Student: How does a small binder grip a helical surface where greasy and aromatic side chains lie among charged ones? The target is a DUF4180 domain-containing protein from Pseudoflavonifractor, and the minibinder has 64 residues.

Target: MFETVTKNGRVLALIPADRTIPDGDAALELAVSARYETDSARLVISKECFPPEFFWLSTGLAGEILQKWTNYGFRAAIFGDFSAYTEVSKSLRDFIYECNRGTAVFFVPTRQEAEERLSQV

Starting binder: MSEKEIFREVLYFVMRIRKEIREEGLSEEEAEKELREEFGDKLSDEDFRKALKIFRKLFRIFQQ

Predicted starting complex, target first:
């Protein structure tokens, strides 16, 4: 079951932090399940749902997962402390910066910021 | 079958054909025929009605 928050007239689906997203098919299954239950394509997700490989861009996992979501019209805000990854990876810092300049996927420090950013697009 | 079990089976069915839906123009009516062929003899009439309701909503999500 997915809880919701409504902010700025937009329903946001809150993904439980204990869900695991190991690949693109799991990402799509989760997103569609949330949309079916909540009528929202706006996903608020803890970074804890992703394996570490997601944050190692050379694995291709971030591209695989985020492409599945964007291809099917989902938006996501991923929240948490990314510093352990961004301190050692310029490519991840650059990737997050570019995502945050767009409207489809956000990486932000807190759930409150995730909800705010996702509600504005 | 429980409603949760029916949901998961129908979701996996729609996921298997998602490219036909999105990229090859498979209609809802055509996909519904495939749903009946796969599940029609395996589910009670009541459970199939639930599967069909779930299928229609999921089909439209994947069509977009």
């Amino acid at each position: 079951m997915f809880e919701t928050v409504t902010k700025n007239g937009r329903v946001l689906a809150l993904i439980p932090a204990d869900r695991t997203i190991p690949d693109g098919d799991a990402a799509l299954e989760l997103a569609v399940s949330a949309r079916y239950e909540t009528d929202s394509a706006r996903l608020v997700i803890s970074k804890e749902c992703f394996p570490p490989e997601f944050f190692w861009l050379s694995t291709g996992l971030a591209g695989e997962i985020l492409q599945k979501w964007t291809n099917y019209g989902f938006r996501a805000a991923i929240f948490g402390d990314f510093s352990a990854y961004t301190e050692v990876s310029k490519s991840l810092r650059d990737f997050i910066y570019e995502c945050n300049r767009g409207t489809a996927v956000f990486f932000v420090p807190t759930r409150q910021e995730a909800e705010e950013r996702l509600s504005q697009v | 079958m429980s409603e949760k079990e029916i949901f998961r089976e129908v979701l996996y069915f729609v996921m298997r054909i998602r490219k036909e839906i999105r990229e090859e123009g498979l209609s809802e009516e055509e996909a519904e025929k495939e749903l009946r062929e796969e599940f029609g003899d395996k589910l009670s009439d009541e459970d199939f009605r639930k599967a069909l309701k779930i299928f229609r909503k999921l089909f439209r999500i994947f069509q977009q």

Tutor: It has to cover the target's L28, V32, Y36 and Y72 while accommodating the charges of D25, E29 and R35. It approaches with its first and third helices. All the structures and outcomes here are computed predictions, not measurements.

Student: Would an R18M variant be preferred over the starting design?

Tutor: No, the start is predicted to bind better, so it stays. In the first helix, R18 forms a salt bridge with target D25. Methionine keeps the contact with target L28 and reaches Y72, but cannot pair with an acid, and the third helix also loses some packing.

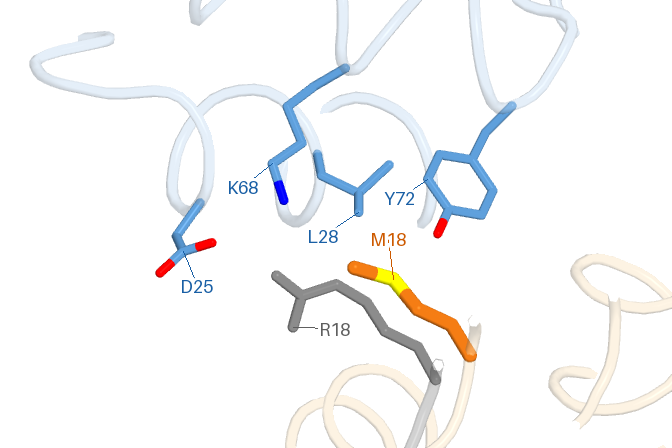
R18M beside target D25, L28, K68 and Y72, with the old side chain gray, the new one orange and target residues blue. Each close-up shows one of several predicted models, with close polar atoms joined by dashes; some don't hold up in repeat predictions, and the text doesn't count them.

Student: Do F7Y, K19P and I54M make a better binder?

Tutor: Yes, in the prediction, and this becomes the best design so far. In the first helix, Y7 still lies against target S33 and Y36 and adds a hydrogen bond to S33. Position 19 has no steady contact either way, and M54, in the third helix, only grazes Y36 where isoleucine packed. The new hydroxyl may outweigh losses such as binder K57's salt bridge to target D39, but no mutation is isolated.

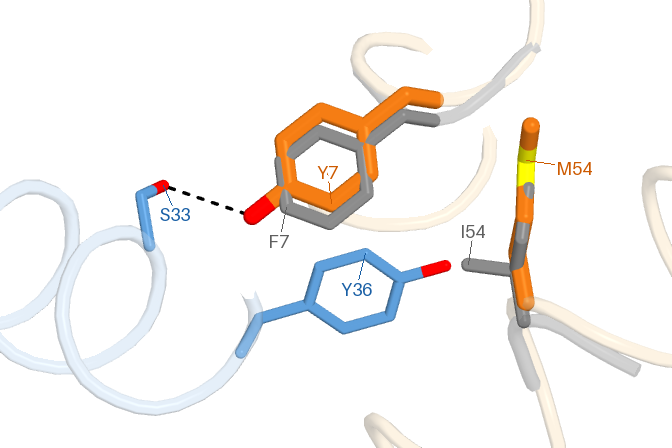
F7Y and I54M beside target S33 and Y36.

Student: How would binding shift with Y7F, L11I and K57E?

Tutor: It is predicted to weaken greatly. The binder sits differently: position 7 moves to target Y72, position 11 from E29 to V32, and position 57 leaves Y36 to pair with K68. Reversing that third-helix charge may encourage the rearrangement.

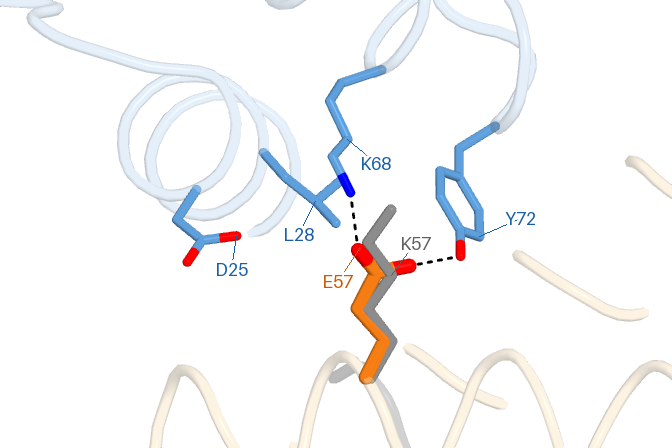
K57E with target D25, L28, K68 and Y72, the old binder overlaid on the variant's pose.

Student: Tell me whether Y7I, M15L and Q64Y hurt or help.

Tutor: They hurt predicted binding badly, and the variant has no reliable placement. Beforehand, Y7 bonds to target S33, M15 rests on L28, and the terminal Q64 brushes R35. Losing the ring at 7 could matter, but there are no trustworthy new contacts to compare.

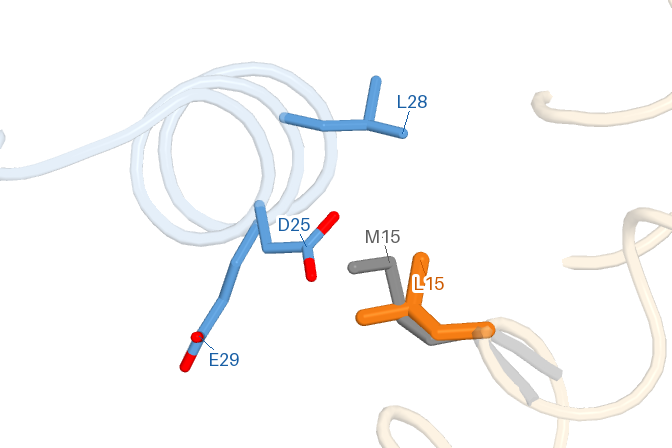
M15L overlaid on the earlier pose, with target D25, L28 and E29.

Student: Would L11I, R18K and F62E make binding worse or better?

Tutor: Far worse, by prediction, again without a dependable pose. L11 normally meets target E29, and R18 pairs with D25. The likeliest problem is in the third helix, where a charged glutamate replaces the ring covering target L28, V32 and Y72.

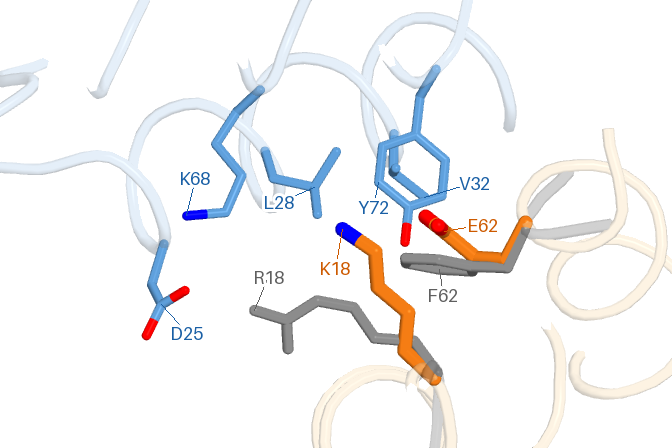
R18K and F62E overlaid on the earlier pose, with target D25, L28, V32, K68 and Y72.

Student: Is binding gained or reduced with R18A?

Tutor: Predicted binding is gained, and the mutation is carried forward. Alanine gives up the target's D25 and L28 to touch Y72, and removes a positive charge near target K68. Methionine also removes that charge yet fares worse in the starting design, so small size may matter, as may the changed background.

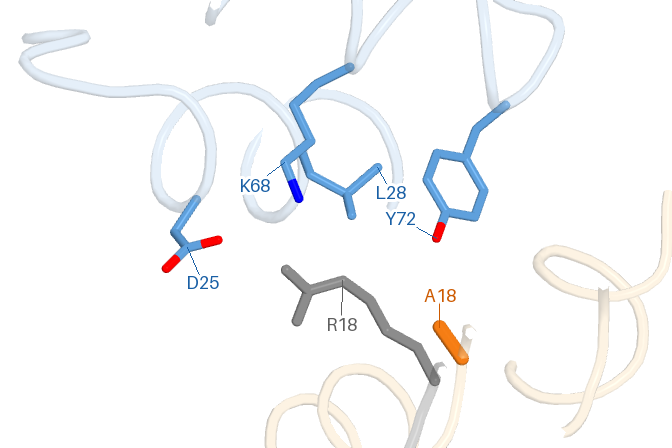
R18A beside target D25, L28, K68 and Y72.

Student: Would R22H be preferred over the best design so far?

Tutor: No, they are predicted to bind about equally, so R22 stays. At this first-helix position, both residues hydrogen-bond to the backbone of target N71 and lean on Y72, suggesting that either can do the job.

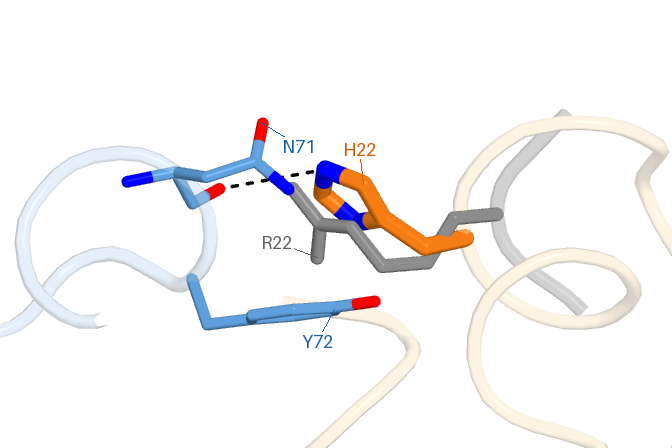
R22H beside target N71 and Y72.

Student: Do R8T, R22K and F62I improve the binder?

Tutor: No, predicted binding is about the same, and they are not kept. Position 8 has no steady partner either way. K22 loses the bond to target N71, I62 keeps Y72 but releases L28 and V32, and binder Y12 leaves target E29. The contacts don't explain why this costs so little.

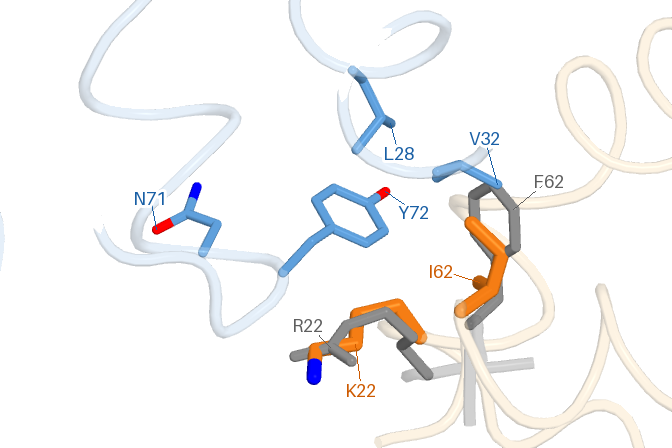
F62I and R22K beside target L28, V32, N71 and Y72.

Student: What would L11F, L58E and Q64P do to binding?

Tutor: It is expected to weaken sharply. In a changed pose, F11 leaves target E29 and lies among V32, R35, Y72 and F74. Position 58 trades packing against Y36 for a salt bridge to R35, while P64 has no stable contact. The new ion pair apparently cannot make up for the original fit.

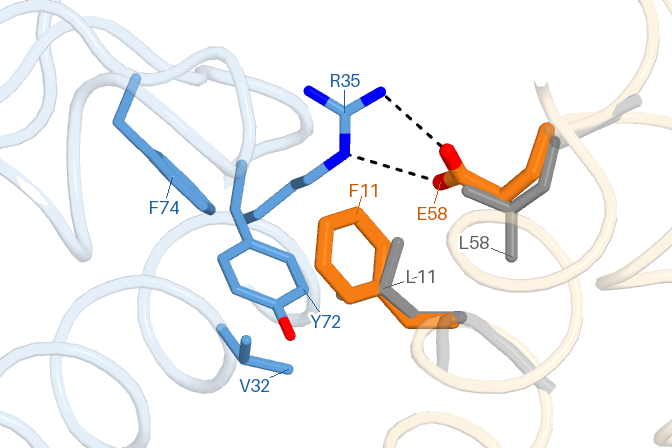
L11F and L58E with target V32, R35, Y72 and F74, the old binder overlaid on the variant's pose.

Student: Does A18P hurt or help?

Tutor: It hurts greatly in the prediction. Position 18 loses target Y72, binder Y12 loses E29 and binder M15 loses D25, although binder E23 gains a bond to Y72. Proline lacks the backbone hydrogen that a helix uses, so placing one beside P19 probably distorts the first helix.

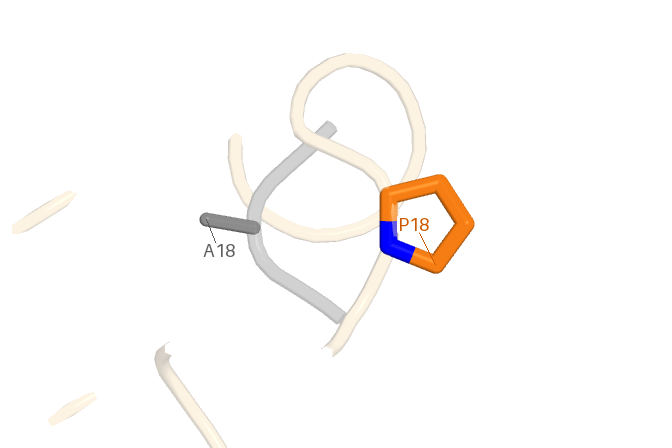
A18P, with the old binder overlaid on the variant's pose.

Student: Suppose the binder takes R8S, A18M and R22Y. Worse or better?

Tutor: Much worse, as computed, with no credible pose. R8 has no steady contact to lose, whereas A18 and R22 both meet target Y72. Methionine and tyrosine together might crowd that ring, but this is only an inference.

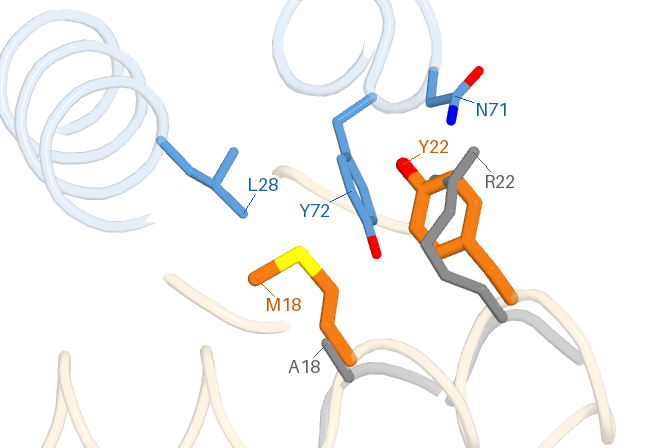
R22Y and A18M with target L28, N71 and Y72.

Student: Do R8K, V14G and R22H bring a gain or a reduction?

Tutor: A predicted gain, making this the best design so far. K8 forms a salt bridge to target E29 that arginine did not. H22 keeps the N71 backbone bond and Y72 contact while also packing against N71. Position 14 has no steady contact before or after. R22H alone is about neutral, so the gain seems to need at least one of its companions.

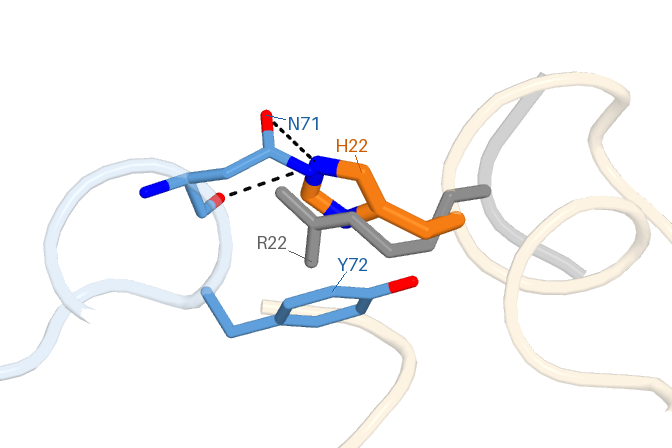
R22H with target N71 and Y72.

Student: Would a variant with Y12R, A18L and P19D be preferred?

Tutor: No, the best design so far is predicted to bind far better. L18 adds target L28 and D19 hydrogen-bonds to Y72, but binder positions 8 and 12 both lose target E29, L11 loses V32 and M15 loses D25. Gains at one end of the helix may disturb its seating elsewhere.

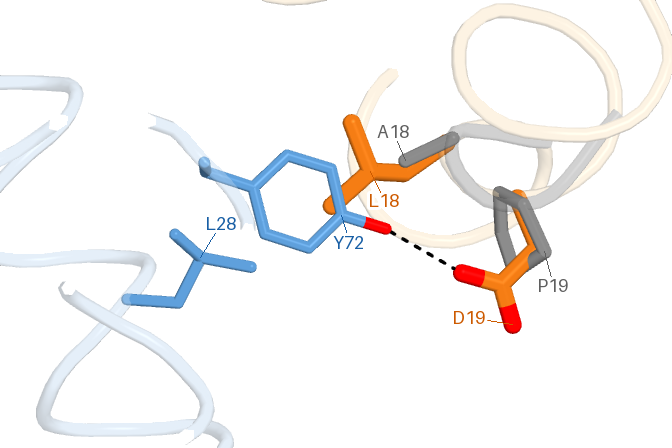
A18L and P19D beside target L28 and Y72.

Student: Does L58Y make it a better binder?

Tutor: No, a far worse one by prediction. In the third helix, tyrosine keeps leucine's contact with target Y36 and adds V32, so the contacts alone don't explain it. The larger, more polar ring may simply fit poorly.

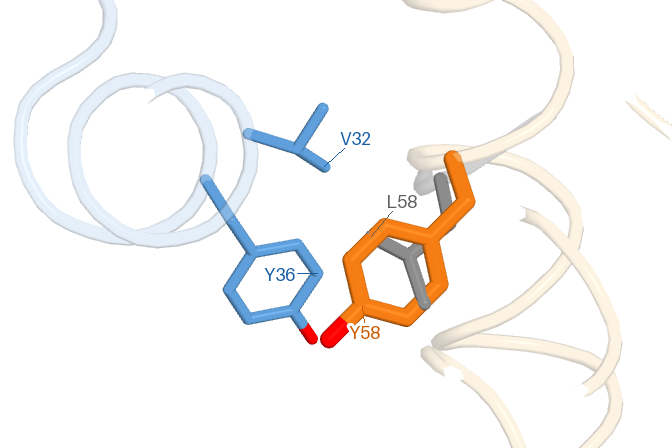
L58Y beside target V32 and Y36.

Student: How would binding respond to I61A?

Tutor: Predicted binding falls steeply. From the third helix, I61 spans target V32, R35 and Y36. Alanine reaches only V32, and binder F62 loses target Y72 too. This single mutation suggests that nonpolar bulk is needed here.

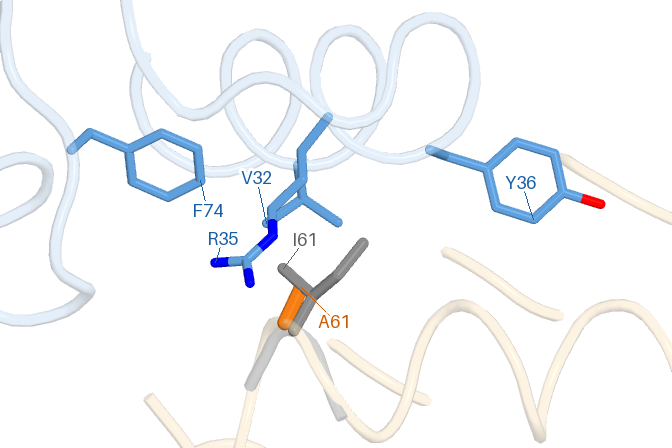
I61A beside target V32, R35, Y36 and F74.

Student: Say whether K8Y, L11Y and K57R help or hurt.

Tutor: They hurt modelled binding severely, and the binder relocates. Y8 bonds to the backbone of target E98 and G102, Y11 meets F95 and E98, and R57 has no regular partner. That surface seems a poor substitute for the target's E29, V32 and Y36.

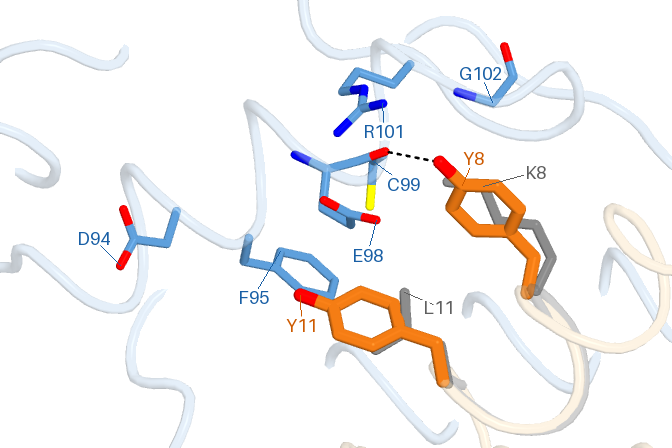
K8Y and L11Y near target F95, E98 and G102, the old binder overlaid on the variant's pose.

Student: Would A18Q, L58I and I61V leave binding better or worse?

Tutor: Far worse, the prediction says. Q18 hydrogen-bonds to target Y72, but binder H22 loses N71. I58 shifts to target V32 and V61 meets R35 and F74, so neither covers Y36. Even conservative swaps may spoil the fit, though this trial cannot divide the blame.

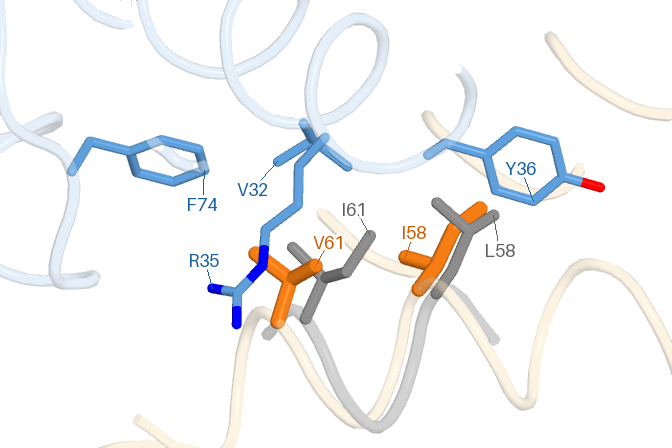
I61V and L58I beside target V32, R35, Y36 and F74.

Student: Is binding gained or reduced with Y12K?

Tutor: Neither; predicted binding is about unchanged, and Y12 stays. Tyrosine packs against target E29 and hydrogen-bonds to it, while lysine finds no lasting contact despite its complementary charge. Binder K8's salt bridge disappears too, suggesting that these links to E29 are dispensable.

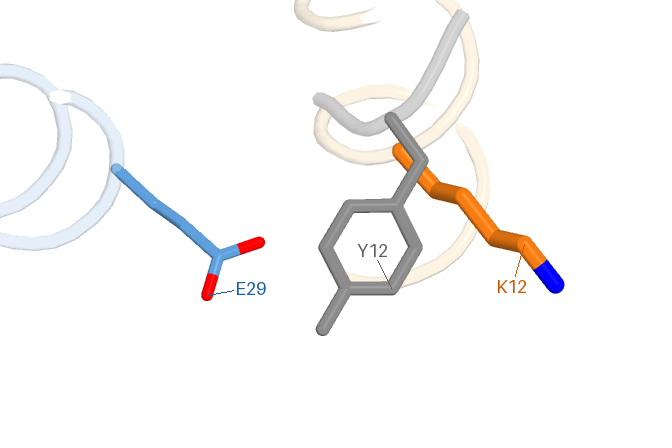
Y12K beside target E29.

Student: Would I61H be preferred for engaging the target?

Tutor: No, it is predicted to bind far worse and cannot be placed reliably. A flat, polar imidazole probably suits the space among target V32, R35 and Y36 much less than branched, nonpolar isoleucine does.

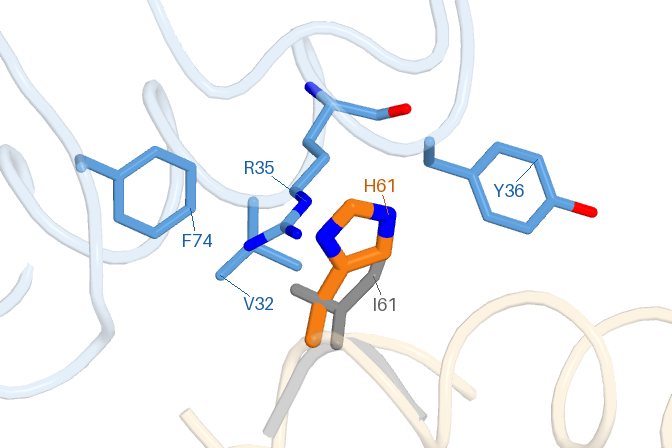
I61H overlaid on the earlier pose, with target V32, R35, Y36 and F74.

Student: Which design comes out best overall?

Tutor: The one carrying F7Y, R8K, V14G, R18A, K19P, R22H and I54M. It is predicted to bind far better than the start, with a confidently modelled interface.

Its sequence: MSEKEIYKEVLYFGMRIAPEIHEEGLSEEEAEKELREEFGDKLSDEDFRKALKMFRKLFRIFQQ

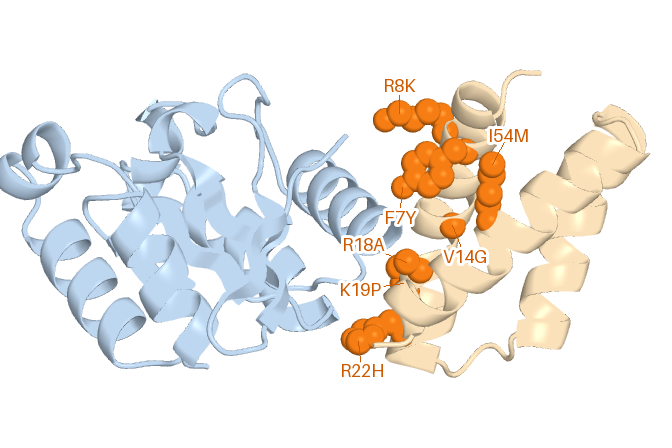
The whole final complex, with the target pale blue, the binder pale orange and side chains that differ from the start as orange spheres.

Student: So what does this target want from a binder?

Tutor: The predictions favor closely fitted nonpolar side chains on the third helix: L58 against target Y36, and I61 across V32, R35 and Y36. Single mutations support these most clearly. Binder F62 covers target V32 and Y72, though isoleucine is tolerated there in one combination.

On the first helix, they favor Y7, whose ring and hydroxyl suit target Y36 and S33, with L11 and M15 lying along the stretch from D25 to V32, although none of these is varied alone. Near target Y72, they favor a small alanine at 18, and histidine or arginine at 22 to reach the N71 backbone. Polar links from binder K8 and Y12 to target E29 look more negotiable.

They disfavor proline at 18, tyrosine at 58, and a small or polar residue at 61. Combinations that put glutamate at 57, 58 or 62, or an aromatic ring at 11, also fare badly. Preserving the snug nonpolar fit appears to matter more here than adding a salt bridge or hydrogen bond.